Client: The target is an aminotransferase class III-fold pyridoxal phosphate-dependent enzyme from Candidatus Methylacidithermus pantelleriae, possibly just one domain: MPEKGRLLLERLVGLASRFSILRAPRGLGLLAGVDVVDNNGRADPQKAIQIAKRLLERGLVLVPSGVKGSSLSFCPPLTIRRKELQWALEELERVLGSMA

The starting binder is a nanobody: QVQLQESGGGLVAAGGSLRLSCAASGNTSIISLMGWYRQAPGKERELVASISRRGDTDYADSVKGRFTISRDNAKNTVYLAMASLKPEDTAVYYCAAWRLRYDDDSGGYTMDVDYWGQGTQVTVSS

Computed backbone of the complex, before any changes:
Amino acid sequence: MPEKGRLLLERLVGLASRFSILRAPRGLGLLAGVDVVDNNGRADPQKAIQIAKRLLERGLVLVPSGVKGSSLSFCPPLTIRRKELQWALEELERVLGSMA
Amino acid sequence: QVQLQESGGGLVAAGGSLRLSCAASGNTSIISLMGWYRQAPGKERELVASISRRGDTDYADSVKGRFTISRDNAKNTVYLAMASLKPEDTAVYYCAAWRLRYDDDSGGYTMDVDYWGQGTQVTVSS
């Protein structure tokens, strides 16, 4: 597993441990995903869209995905720099904190 | 097989400091993140802090600015420096280690806490 992909998955795992609206972080290469759920653990596509829209306003493109549209997919370019990846994860953390 | 051994807990007055240690032994090459959870009586176990092999840290909001996690990869040991302790920090503190594994169902990697220490009591008196 490439080092940048490991960083991405590790940070998503950390965020899912802190923010209960995230579940099931997963990764393959630089591709990563996480599920967005409500307080009862059920898929919450409205929150997924809300997170994606707030991140887009901050210049980060995350696409709602999955059968129910309640997952968030990270598809960074192969050339992404580590600091840009870290910036993206910090922005996600800020958005999640504003919705808690 | 990985074993985690905590040390450094105890009784301390409010405003005081403690330093917890957790040494990992066994097949430590499969460990990714290491960190600390805590569980107060009648409450669920909650993440306190985690740290990657590269030193990337994550903290619970309730401990940011007061606790510092660090990692010595050569010794397979993580440390939690706890300062400005409050009675609310009273809990059993558990060392945790995450294992990176490939999940055939998702076709990708996941990372779960597979290994736990026995716990060390931290008691903060008012």

Where do they meet?

Consultant: Mainly along the target's N-terminal helix, where L9, V13 and G14 lie among charged E3, R6, E10, R11 and R18. Target M1, R82, E93 and the R26–L28 strand border the site. The binder's CDR1 meets E10 and V13, CDR2 forms salt bridges, and CDR3 reaches from helix to strand. Numbering is sequential along each chain, not an antibody scheme. Every structure and binding outcome here comes from computation, not experiment.

Client: How does L33->K/D58->T compare with the starting template?

Consultant: It probably underperforms, and no reliable pose emerges. In the template, binder L33 in CDR1 rests against target E10 and V13, while D58 in CDR2 forms salt bridges with target R11 and R18. The mutant puts charge at a hydrophobic contact and removes an acid from between arginines. Either could hurt.

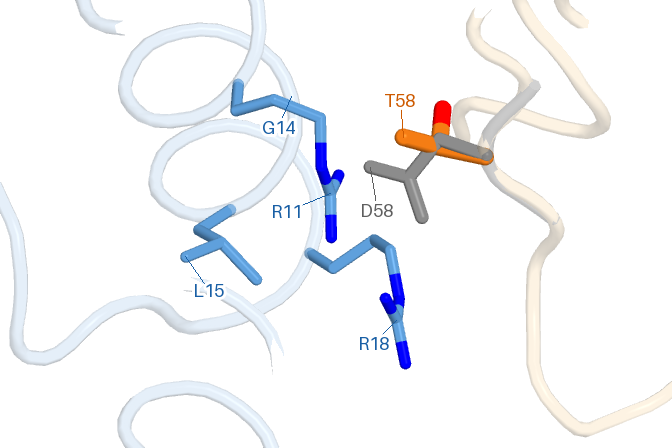
D58->T overlaid on the template's pose near target R11, G14 and R18, with the old side chain gray, the new one orange and target residues blue. These views use one predicted model apiece and draw its polar contacts as dashes; the description keeps to bonds found in a majority of the models.

Client: What would you anticipate from M111->F?

Consultant: A predicted decline. Binder M111 in CDR3 lies against target L9, E10 and V13, and the mutant has no dependable placement. Phenylalanine is also hydrophobic, but its rigid ring may not follow the helix surface as methionine can.

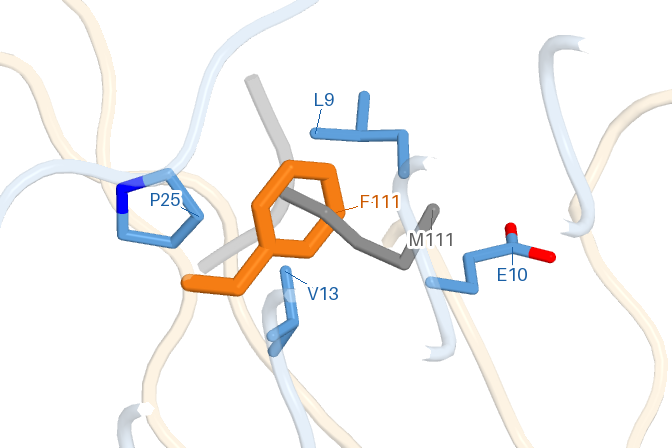
M111->F beside target L9, E10 and V13.

Client: Might S32->D bind more poorly?

Consultant: Yes, poorer binding is expected. Binder S32 in CDR1 hydrogen-bonds to target E10. Aspartate would set one acid against another, a plausible reason why the model cannot settle on a pose.

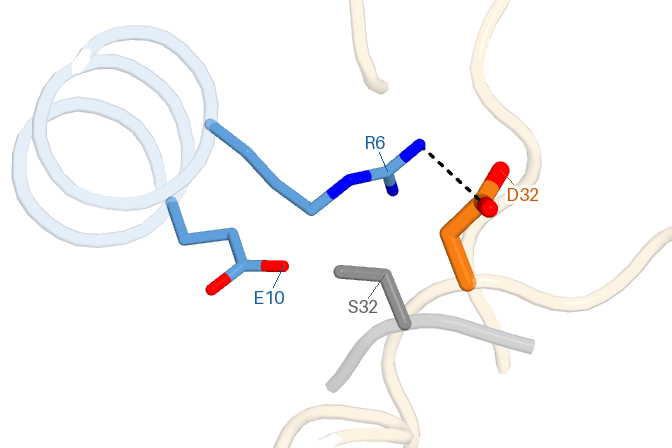
S32->D near target R6 and E10.

Client: How do you rate Y102->I/Y109->K?

Consultant: Probably below the template, with its docking unresolved. Both edits are in CDR3. Binder Y102 has no consistent target contact, but Y109 leans on target M1 and L28 and makes a backbone-to-backbone hydrogen bond with G27. Lysine seems ill suited to those nonpolar neighbours, though Y102 could matter for loop shape.

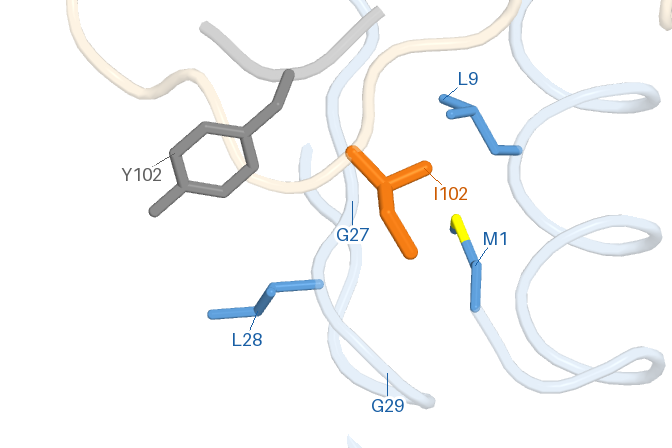
Y102->I overlaid on the template's pose, with target M1, L9 and L28.

Client: What should I expect from T110->E?

Consultant: A decline in predicted binding. Binder T110 in CDR3 sits against target R26, so glutamate looks like a natural partner, yet no trustworthy pose results. The contacts don't explain this; perhaps the spot needs a compact side chain.

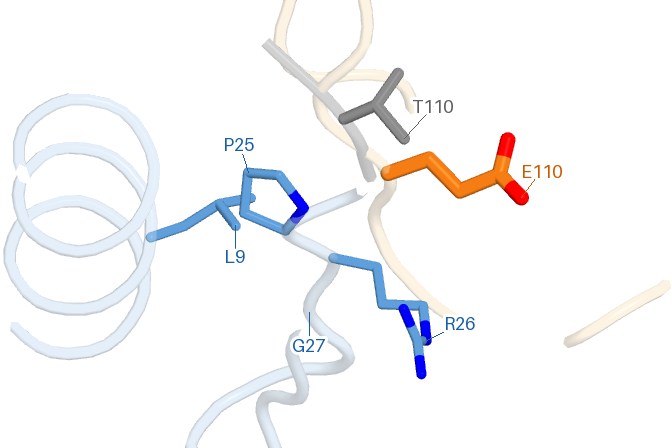
T110->E beside target P25, R26 and G27.

Client: Would L33->W/G107->Y weaken binding?

Consultant: Yes, that is the prediction, and the mutant's position is uncertain. Binder L33 fits against target E10 and V13, while G107 in CDR3 only grazes target L28. Either large ring could crowd the interface, and losing glycine may also restrict the loop.

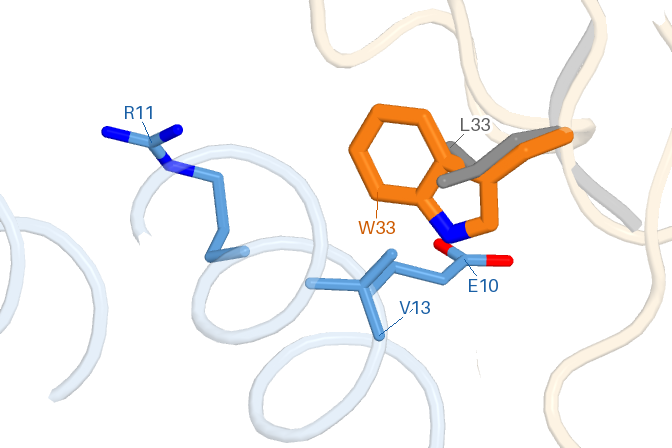
L33->W overlaid on the template's pose at target E10, R11 and V13.

Client: Evaluate Y109->F.

Consultant: It probably falls short of the template, with no convincing pose. This edit removes only a hydroxyl. Binder Y109's packing with target M1 and L28 and its backbone bond to G27 should be available to phenylalanine too, so the contacts leave this unexplained.

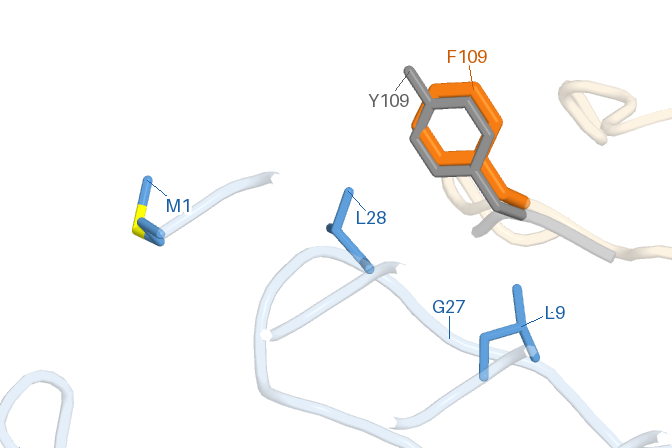
Y109->F among target M1, G27 and L28.

Client: What outcome do you anticipate for G108->A?

Consultant: A predicted improvement, and this mutant becomes the template. Binder G108 in CDR3 brushes target G27 and L28; alanine brushes R26 and G27. With so little change in contact, the benefit may come from steadying the loop beside the target's strand.

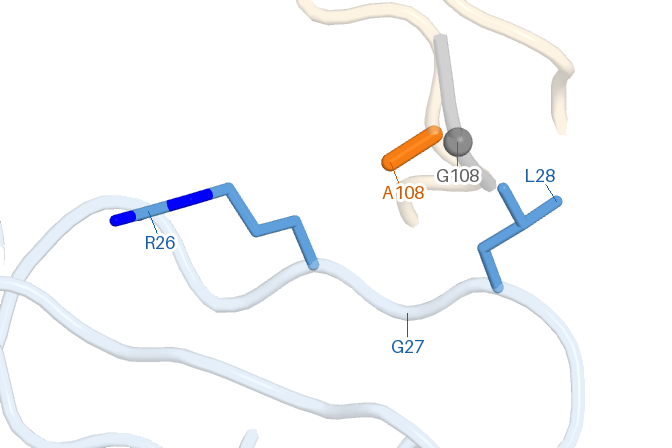
G108->A alongside target R26, G27 and L28.

Client: Might S32->K/Y109->K bind less well?

Consultant: Yes, far poorer binding is expected, without a credible pose. In this template, binder S32 hydrogen-bonds to target R6, which lysine could repel. The other lysine replaces the ring lying against target M1 and L28. Their separate costs are unknown.

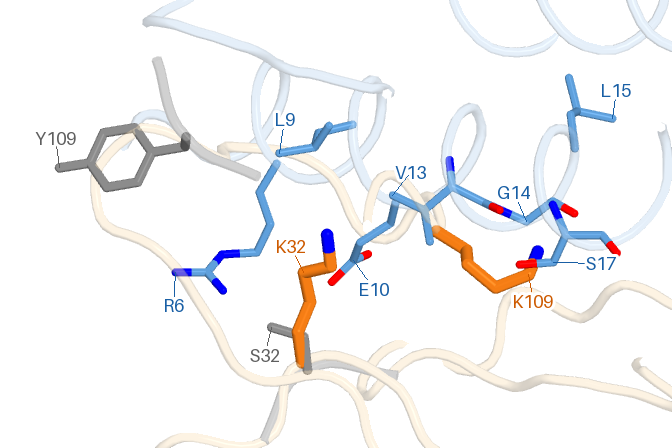
S32->K/Y109->K overlaid on the template's pose, with target R6, L9, E10 and V13.

Client: How does L100->R compare?

Consultant: It probably matches the template, which stays. Binder L100 in CDR3 contacts target M1, whereas arginine sits near the like charge of target R6. Binder A108 gains packing with G27 while Y109 loses M1. The position seems tolerant, or these shifts offset each other.

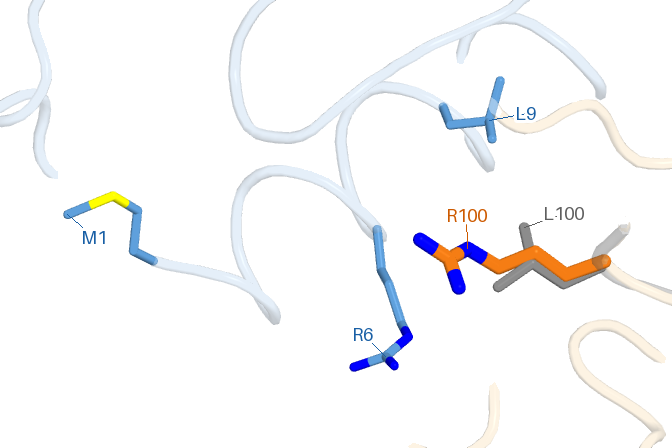
L100->R near target M1, R6 and L9.

Client: What would S52->T/D56->H do?

Consultant: It should improve binding, and both CDR2 edits join the template. Binder S52 skims target E10, where threonine's extra methyl allows fuller packing. D56 has only a glancing contact with target L7 here, while histidine lies against R11 and hydrogen-bonds to it. Binder R53 also gains a salt bridge to E3 and packs against R6 despite their like charges. Framework D61 and K64 lose their bridges to target R18 and E93. A closer CDR2 fit may outweigh that, but neither edit can be credited alone.

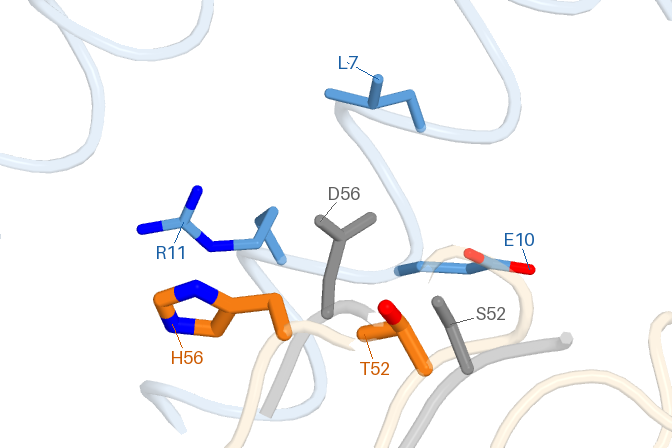
S52->T/D56->H against target L7, E10 and R11.

Client: Could L33->Y/R53->T bind more poorly?

Consultant: Yes, much more poorly by prediction, and no pose is well supported. Binder R53 in CDR2 bridges target E3 and E10, which threonine cannot do. Tyrosine meanwhile adds bulk where L33 meets target E10 and V13. The cause could be either or both.

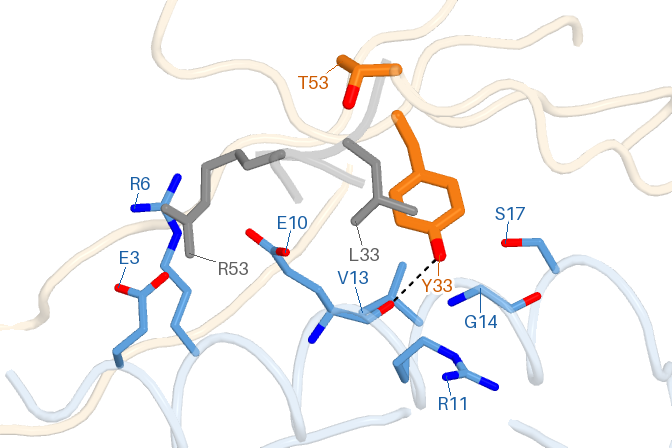
L33->Y/R53->T near target E3, R6, E10 and V13.

Client: Where does Y59->Q/T110->V stand?

Consultant: It probably outperforms the template, so both edits carry forward. Binder position 59 in CDR2 stays on the fringe of target R18. T110 now only brushes target L9, P25 and R26, while valine settles against R26, and binder R54 gains a salt bridge to E3. Swapping a hydroxyl for a methyl may suit the arginine's nonpolar stem, though glutamine could contribute too.

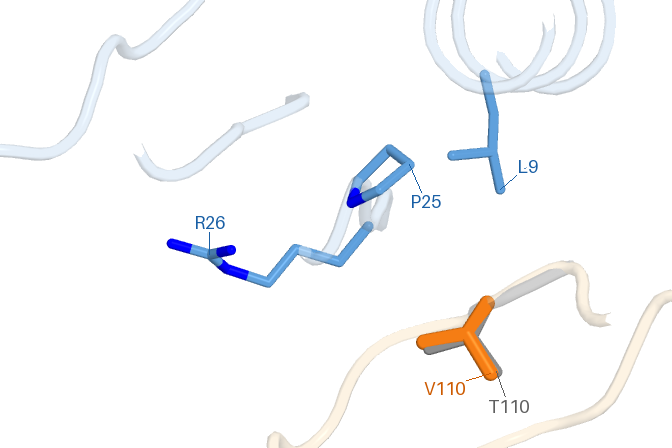
T110->V beside target L9, P25 and R26.

Client: What do you anticipate for D58->Y?

Consultant: Essentially no predicted change, so the template stays. Binder D58 bridges target R18 and touches G14, but lies near acidic E93. Tyrosine gives up the bridge, covers G14, L15 and R18, and hydrogen-bonds to R11, including its backbone. Binder S50, H56 and D61 gain polar contacts with S17, E93 and R18, respectively. Apparently this is an even trade.

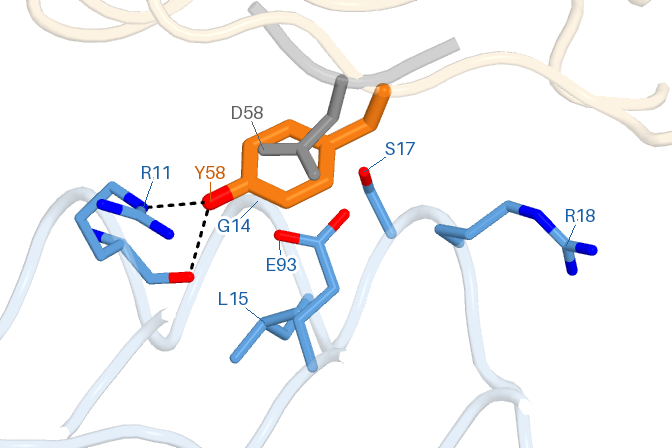
D58->Y among target R11, G14, L15 and R18.

Client: Might L33->D/R54->W reduce binding?

Consultant: Yes, a large drop is expected, and the binder shifts. Aspartate at binder 33 holds no lasting contact, possibly repelled by target E10. In CDR2, tryptophan trades R54's bridge to E3 for packing on target L7 and R82. Binder L47 loses its packing with S17, and T52 and R53 lose theirs with E10. New contacts from S32, L100 and A108 apparently don't compensate.

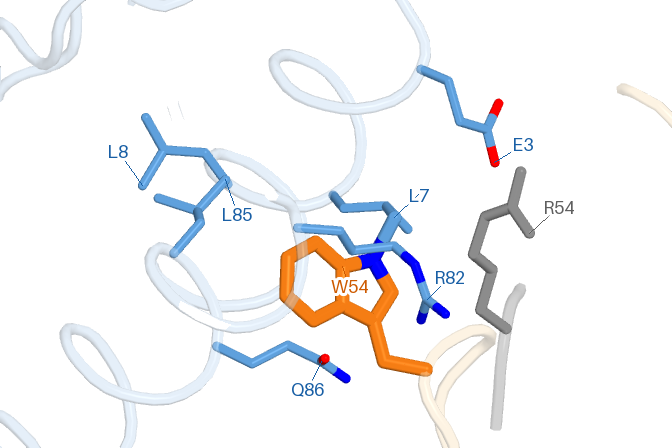
R54->W near target E3, L7 and R82.

Client: Evaluate S32->Y/T52->Y.

Consultant: It probably falls far below the template, with no clear docking arrangement. Binder S32 and T52 both sit against target E10, and S32 also hydrogen-bonds to R6. So close to the helix, there may be no room for one or both rings.

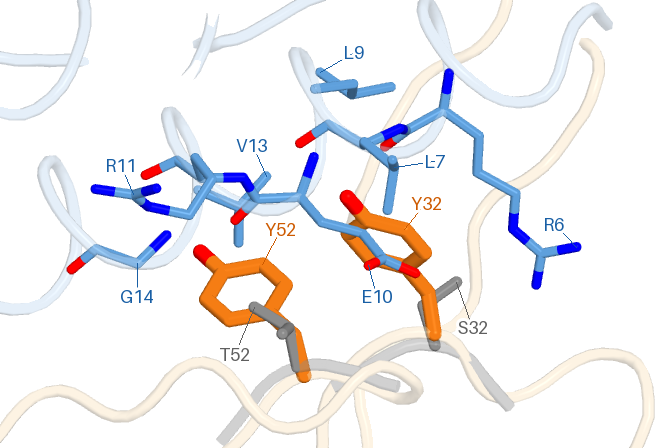
S32->Y/T52->Y overlaid on the template's pose around target R6, E10 and V13.

Client: What would follow from R54->P/Y109->A?

Consultant: A predicted decline. Proline loses binder R54's bridge to target E3 and merely grazes E10. Alanine at 109 keeps M1 and the G27 backbone bond but no longer reaches L28. Binder Y102 picks up target M1, while L100 loses its contact with R6. The missing bridge, the missing ring or both could be responsible.

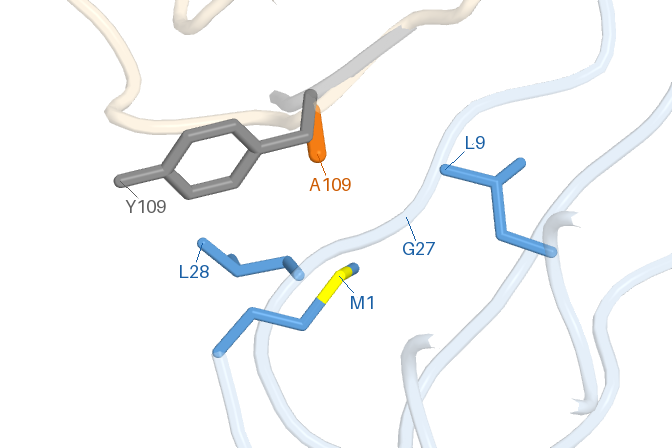
Y109->A beside target M1, G27 and L28.

Client: Might R53->P bind more poorly?

Consultant: No, binding should be similar, and the template is kept. Proline still rests on target E10 but loses binder R53's bridges to E3 and E10. S32's packing with E10 and L100's with R6 also go. Relief from repulsion by target R6 may compensate. The bridges seem dispensable, which casts suspicion on the tyrosine in L33->Y/R53->T without proving it responsible.

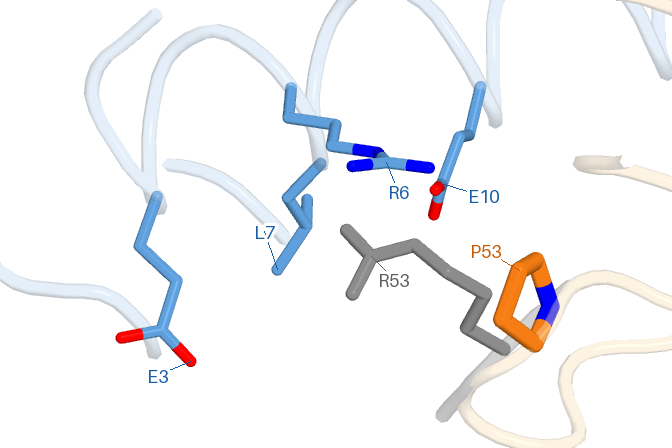
R53->P near target E3, R6 and E10.

Client: How does M111->K compare?

Consultant: It probably underperforms by a wide margin, leaving no reliable pose. Lysine is flexible like binder M111 and could in principle pair with target E10, but it brings charge to nonpolar L9 and V13. Together with M111->F, this suggests that both shape and hydrophobicity matter here.

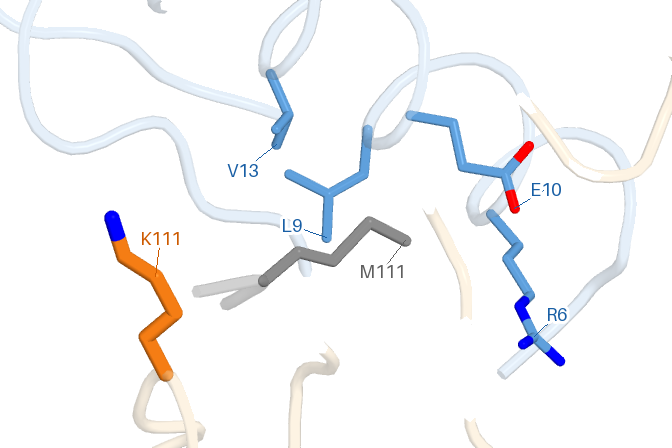
M111->K overlaid on the template's pose at target L9, E10 and V13.

Client: Which design comes out best overall?

Consultant: The one carrying S52->T/D56->H/Y59->Q/G108->A/T110->V: QVQLQESGGGLVAAGGSLRLSCAASGNTSIISLMGWYRQAPGKERELVASITRRGHTDQADSVKGRFTISRDNAKNTVYLAMASLKPEDTAVYYCAAWRLRYDDDSGAYVMDVDYWGQGTQVTVSS

It is predicted to bind far better than the start, with moderate confidence in its interface.

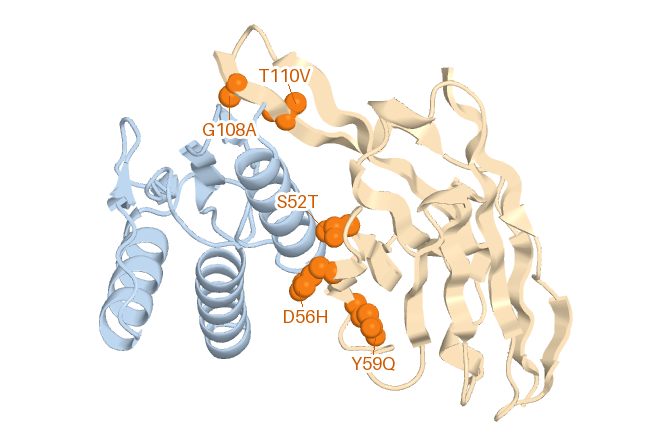
The whole final complex, target pale blue and binder pale orange, with side chains that differ from the start as orange spheres.

Client: What does this target want from a binder?

Consultant: The predictions favor nonpolar cover for the helix around target L9, E10 and V13, supplied by binder M111, L33 and W98. The evidence is clearest for M111, since L33 changes only alongside other edits. Near target R6 and E10, they favor small neutral residues such as binder S32 and T52, with H56 reaching target R11. Along the R26–L28 strand, they favor A108, a compact uncharged V110, and Y109 with its backbone bond to target G27.

Salt bridges appear more negotiable: binder 53 accepts proline and 58 accepts tyrosine, while 100 tolerates arginine. R54's bridge to target E3 is worth keeping, though its value is not isolated. The predictions argue against acids at binder 32 and 110, lysine or phenylalanine at 111, and replacing Y109. More tentatively, avoid charge at 33 and large rings at 32, 33 and 52.